Target, acetoacetate decarboxylase (ADC) from Actinomycetes, possibly a single domain: MTPPPPPWTCRLQAVVVPALLRAPALRAGGFAVVDYADTPVGPYREALTAVALSPRSGWVPWMVVDSEASRAGGREGWGLPKELAVIDTEREPADRAPRTAKVLAEGVDLTVTARVTGGRGLRVSLTAALRQPRRGPAEVRFTGRVRPAVVVLEGTPPRGVRPGRRPGVALDGTMVIGPPR

Starting minibinder, 69 residues: MFYDFLFAIVNSSENIDLDEALEFLDEQIKIVDEIMEENSDDEDEKAELEDYKKVLEDLRDEVKEKMRQ

A model of the two together, with the target as the first chain:
Amino acid sequence: MTPPPPPWTCRLQAVVVPALLRAPALRAGGFAVVDYADTPVGPYREALTAVALSPRSGWVPWMVVDSEASRAGGREGWGLPKELAVIDTEREPADRAPRTAKVLAEGVDLTVTARVTGGRGLRVSLTAALRQPRRGPAEVRFTGRVRPAVVVLEGTPPRGVRPGRRPGVALDGTMVIGPPR
Amino acid sequence: MFYDFLFAIVNSSENIDLDEALEFLDEQIKIVDEIMEENSDDEDEKAELEDYKKVLEDLRDEVKEKMRQ
């Protein structure tokens, strides 16, 4: 089986909260749940933790997806530690109101509810490097909008992710993840 | 990455709208304040939120300075 090679262009909506993650010392990072509407392997959902290595680079130590094609492609293309999980997401196009996701994976049984607040948000065009072990850096570009959100995490989140009411952001846009160099 | 993401938005995003950035940061700070007000019992969580708020405030100051030239 030959998954589509990098680059991948992905249309997504995501919710992100800050987290302090052990890698191996405690470092700043985040937890995200992503609903990909369009990717080279079709639509799928994802949850992940990412650790900041520098202002414009990071490492993903934990990642789950609900697509075997995505699992294979991410592992082969970038060394992403994708494992399969059950992930449901709810999106209400008409109101941009609470977004709900449920993630069931090994050691994780989590409901995420996000309420976007404030005005129209901030348009961004960002570039960062994904640095996985035993791979060269891959360029990740995101263009879209970032809106403030209140995020509620109920149940058992991944290690290092605090449950309860959290500040967060909602992303809506397009990501291009390039080949490792 | 999350804290560095916010820093990158202010300092690295191409063609950033400073008014939009200020509005985003003000609203994010408001959210943090409201959560801290509601969760007075957990000192470790409160410390984390104060650290996050400090980052947001510093970024807001940078945006305001850029708006002044």

The site was mostly β-strand. The target offered a nonpolar surface around V16 to P18, L122, V124, L126, V146, P148, P167 and V169, bordered by arginines including R123, R145, R162, R165 and R166. The binder lay against it with three helices and their loops.

Nothing was assayed; all structures and effects on binding were computed. Each trial was built on, and compared with, the best design so far, called the baseline.

## Trial 1

The variant with M to N at position 1, I to L at 9, E to G at 27 and I to V at 31 kept about the same predicted affinity. G27 gave up a hydrogen bond to target T117, and V31 fell short of target P148. L9 traded target L122 for V146, a nonpolar exchange that may have offset little and cost little. The starting design remained the baseline.

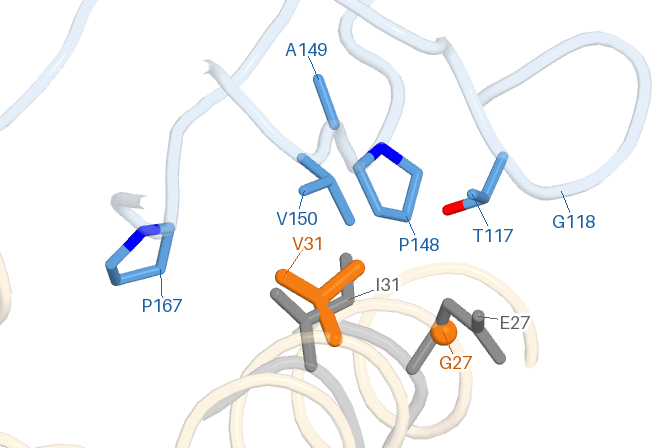
I to V at 31 and E to G at 27 near target T117, P148 and P167, with old side chains gray, new ones orange and the target blue. Here and below, any dashes link polar atoms that lie close in one sampled model; a bond that most other predictions lack is treated as absent in the text.

## Trial 2

Following F to V at position 5, E to K at 27, N to E at 39 and E to R at 45, the complex showed essentially unchanged modelled binding. R45 replaced a salt bridge to target R166 with like-charge proximity, but hydrogen-bonded to the backbone of target P163 and R165, perhaps compensating. The smaller V5 still reached target L126 and V146. Nothing was carried forward.

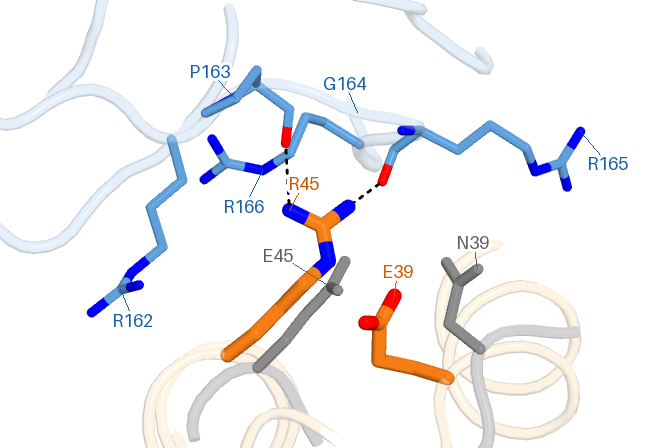
E to R at 45 and N to E at 39 beside target R162 to R166.

## Trial 3

M to S at position 1, D to S at 17, F to M at 24 and I to V at 31 together greatly impaired predicted binding. F24 had spanned target L122, V146, R147, P148 and V169, whereas M24 kept only V146 and P148. Losing the broad ring was a plausible cause, though it was not isolated. The baseline stood.

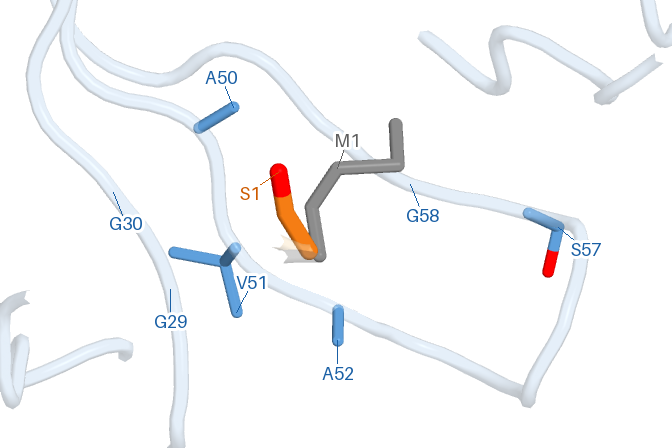
M to S at 1 near target A50 and A52.

## Trial 4

The variant with S to H at position 12 and S to N at 13 gained predicted affinity. H12, ending helix 1, rested against target R56, which serine had only grazed. In the following loop, N13 kept the hydrogen bond to the target S125 backbone, added one to the R123 backbone and touched V124. Binder E14 also began hydrogen-bonding to target S125. An amide can both donate and accept, which probably suited this strand edge. Both mutations entered the baseline.

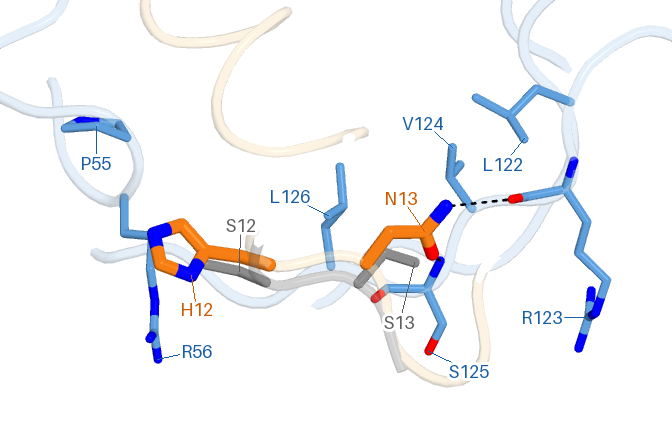
S to N at 13 and S to H at 12 beside target R56 and R123 to S125.

## Trial 5

Following I to V at positions 16 and 35, the complex showed impaired modelled binding. V35 lost target R166, and binder E14 lost a salt bridge to target R141. Residue 16 hardly met target L122 in either form, so its contacts did not explain the decline. Neither mutation was kept.

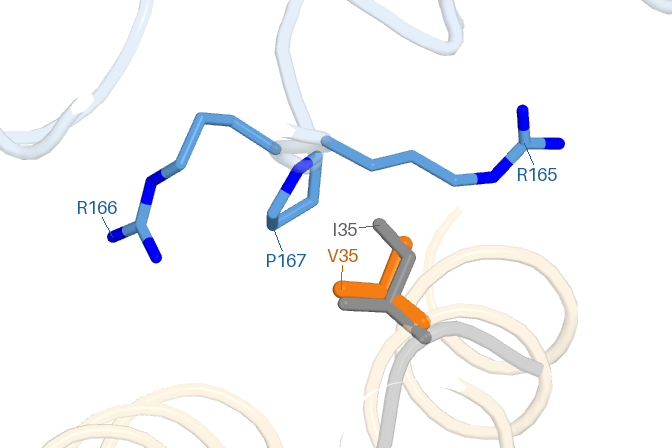
I to V at 35 against target R165, R166 and P167.

## Trial 6

D to L at position 4, F to Y at 24, E to Q at 27 and Y to T at 52 together impaired predicted binding. Y24 retained most of the ring's contacts but lost target V169, possibly because a hydroxyl fitted this nonpolar patch poorly. L4 lost target A52 and S54, and the short T52 no longer reached target P167. The baseline stood.

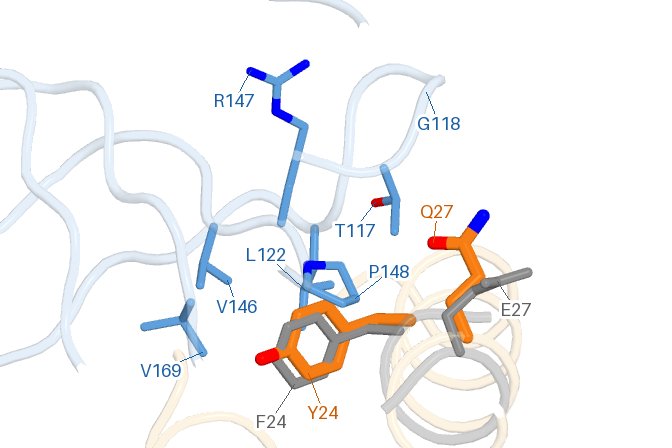
F to Y at 24 and E to Q at 27 near target L122, P148 and V169.

## Trial 7

The variant with F to W at position 5, A to L at 8, N to R at 13 and E to P at 48 lost predicted affinity. W5 added target V124, but R13 made none of asparagine's backbone hydrogen bonds. P48 gave up salt bridges to target R162 and R166 and may have strained helix 3. These polar losses probably outweighed the added bulk, and the set was dropped.

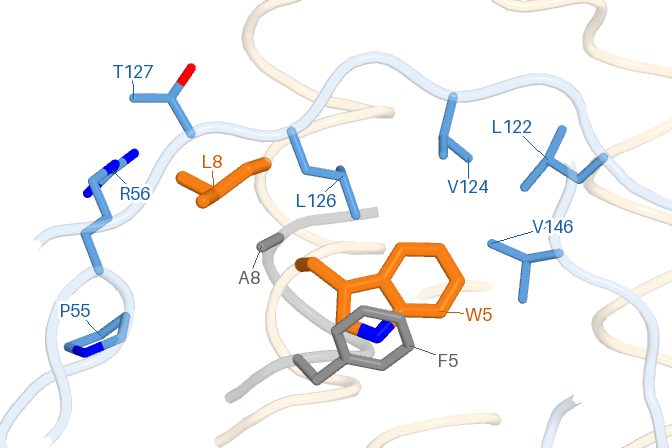
F to W at 5 and A to L at 8 near target R56, V124 and L126.

## Trial 8

Following F to V at position 2, F to L at 24, Q to Y at 28 and E to W at 45, the complex showed severely impaired modelled binding. V2 lost target V16 and V169, while L24 lost target L122 and V169. Y28 and W45 made new contacts but surrendered a hydrogen bond to the target G168 backbone and a salt bridge to target R166, respectively. Aromatics there apparently could not replace the phenylalanines. The baseline stood.

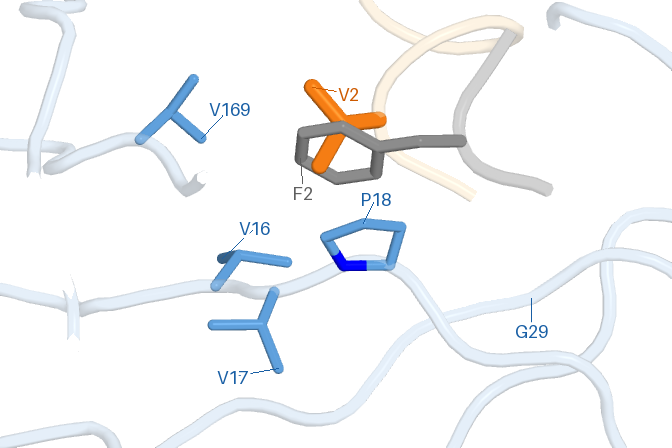
F to V at 2 beside target V16, V17, P18 and V169.

## Trial 9

I to V at position 35 and D to E at 44 barely moved predicted binding. V35 again lost target R166, and residue 44 only brushed target R162 in either form. This suggested that trial 5's decline owed more to position 16. Neither mutation was carried forward.

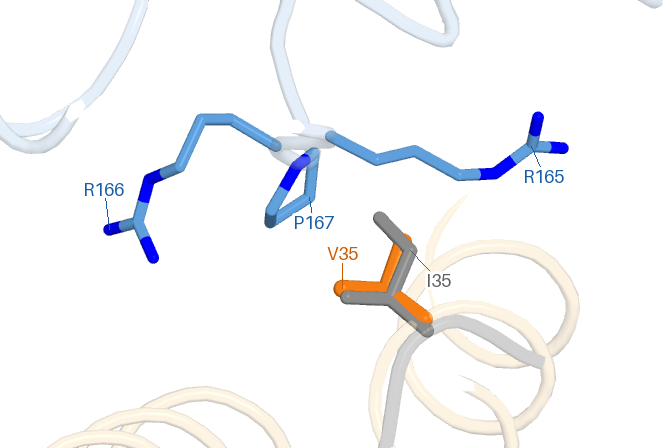
I to V at 35 beside target R165 to P167.

## Trial 10

The variant with E to R at position 14 and F to I at 24 lost much predicted affinity. E14 had hydrogen-bonded to target S125 and paired with target R141; R14 held neither, perhaps through charge repulsion. The branched I24 lost target V146, R147 and V169. Either change could have dominated, and both were discarded.

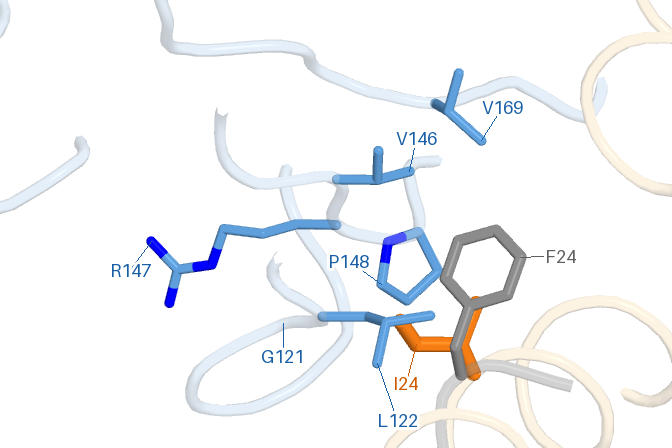
F to I at 24 among target L122, V146, P148 and V169.

## Trial 11

Following I to L at position 9, E to G at 27, I to V at 31 and D to E at 44, the complex showed improved modelled binding. L9 exchanged target L122 for V146, while G27 and V31 drew back from target P148. Binder A8 reached target L126, and binder E34 formed a salt bridge with target R115, so smaller side chains may have let helix 2 settle differently. These mutations had appeared in the neutral trials 1 and 9, so the benefit seemed to depend on context. All four entered the baseline.

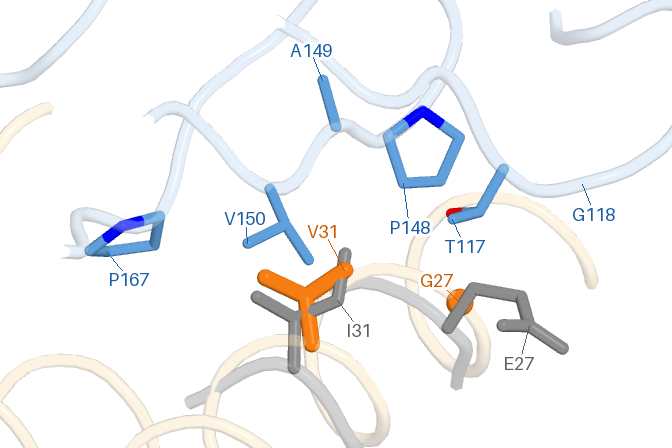
I to V at 31 and E to G at 27 near target P148, V150 and P167.

## Trial 12

N to K at position 13, E to D at 20, E to G at 23 and Q to K at 28 together greatly impaired predicted binding. No reliable bound arrangement emerged, so new contacts could not be read. N13, E20 and Q28 had all hydrogen-bonded to the target backbone, and E20 had paired with target R123 and R145. Disturbing these anchors together was a likely cause. The baseline stood.

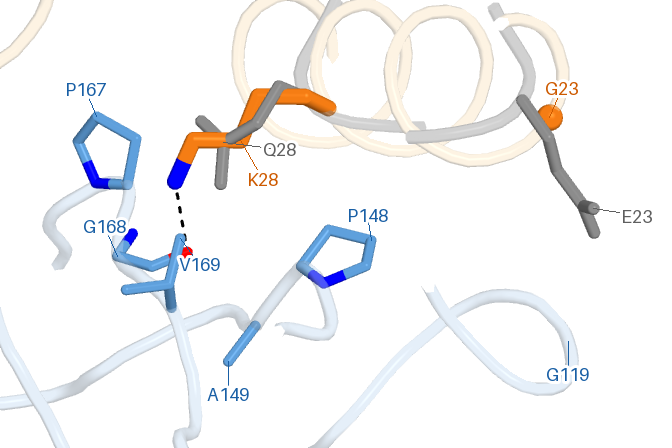
Q to K at 28 and E to G at 23 with target G119, P148 and G168.

## Trial 13

The variant with L to V at position 9 and Y to P at 52 lost predicted affinity. V9 touched target L122 instead of V146. P52 lost the ring's contact with target P167 and may have distorted helix 3. Binder F5 gained nonpolar contacts, apparently too little to compensate. Neither mutation was kept.

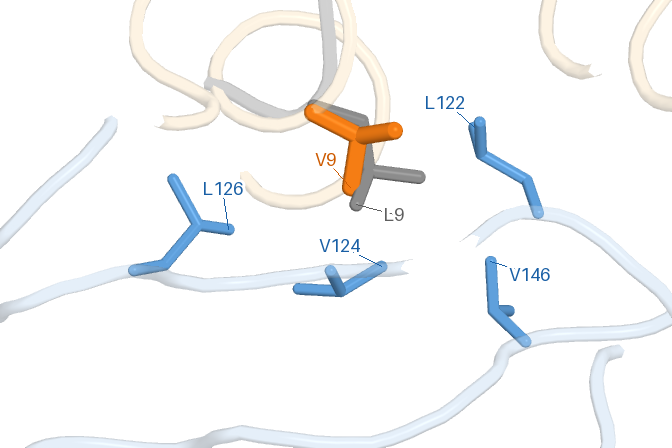
L to V at 9 near target L122, V124 and V146.

## Trial 14

Following M to K at position 1, F to I at 5, L to I at 9 and G to E at 27, the complex showed severely impaired modelled binding. K1 left target P18, I5 made no lasting contact, and I9 met only target L122. E27 regained target P148, but binder F2 and D4 also lost contacts, suggesting that the N-terminal region had loosened. The baseline stood.

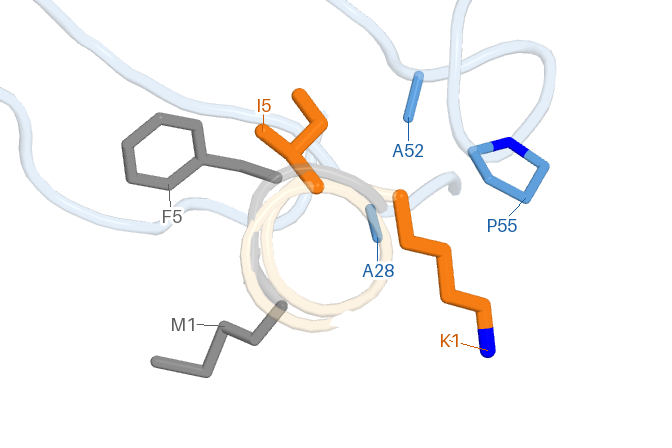
M to K at 1 and F to I at 5 near target A28, A52 and P55, with the old binder laid onto the new pose.

## Trial 15

D to P at position 4 and I to V at 35 left predicted binding about the same. P4 traded target S54 and P55 for A28, and proline is often tolerated near the start of a helix. V35 this time kept all of isoleucine's partners. The baseline was retained.

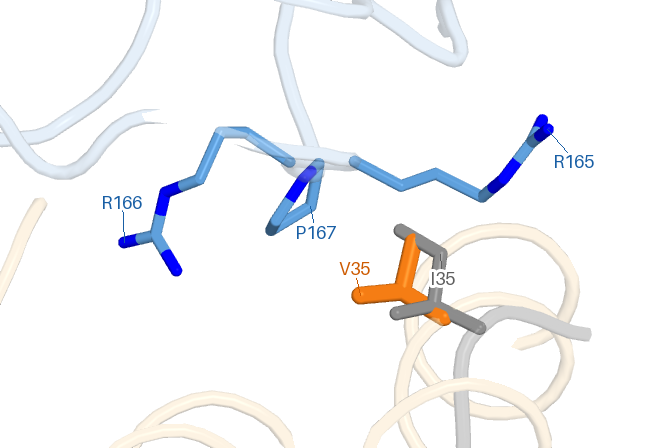
I to V at 35 alongside target R165, R166 and P167.

## Trial 16

The variant with D to P at position 4 and N to G at 15 roughly kept its predicted affinity. P4 again lay against target A28 and A52. Loop residue 15 had no lasting target contact in either form, consistent with the lack of effect. Neither mutation was kept.

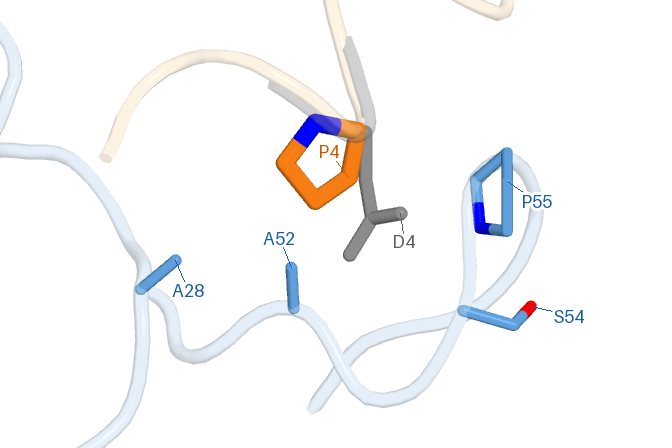
D to P at 4 near target A28, A52, S54 and P55.

## The final design

The best design came from trial 11, with L9, H12, N13, G27, V31 and E44 replacing the starting residues. Its predicted binding was far better than the start's, and its interface was modelled with confidence.

Final sequence: MFYDFLFALVNHNENIDLDEALEFLDGQIKVVDEIMEENSDDEEEKAELEDYKKVLEDLRDEVKEKMRQ

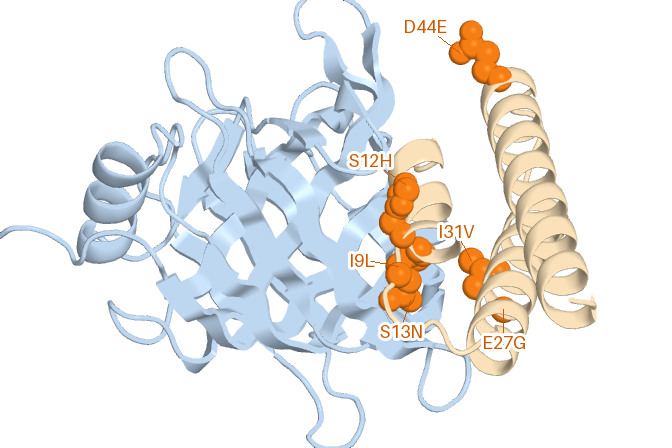
The final complex, with the target pale blue, the binder pale orange and the changed side chains as orange spheres.

## What this target wanted

Because mutations came in groups, preferences at single positions were inferences. The predictions favored phenylalanine at binder position 24, spanning target L122, V146, P148 and V169; every variant replacing it fared worse. They also favored F2 over target V16 to P18, leucine at 9 against target V124 and V146, and Y52 against target P167, with aliphatic residues at 31 and 35.

Along the target's R123 to S125 strand, the predictions favored hydrogen-bonding partners at binder N13, E14 and E20, with H12 nearby against target R56 and Q28 reaching the target G168 backbone. Acidic residues at 14, 20, 34, 38, 42 and 48 met the arginine border, although 45 tolerated a charge reversal in one combination.

The predictions argued against smaller aliphatic residues at 2 or 24, positive charge at 13, 14 or 28, and proline at 48 or 52. Proline at 4 and glycine at 15 appeared to be tolerated.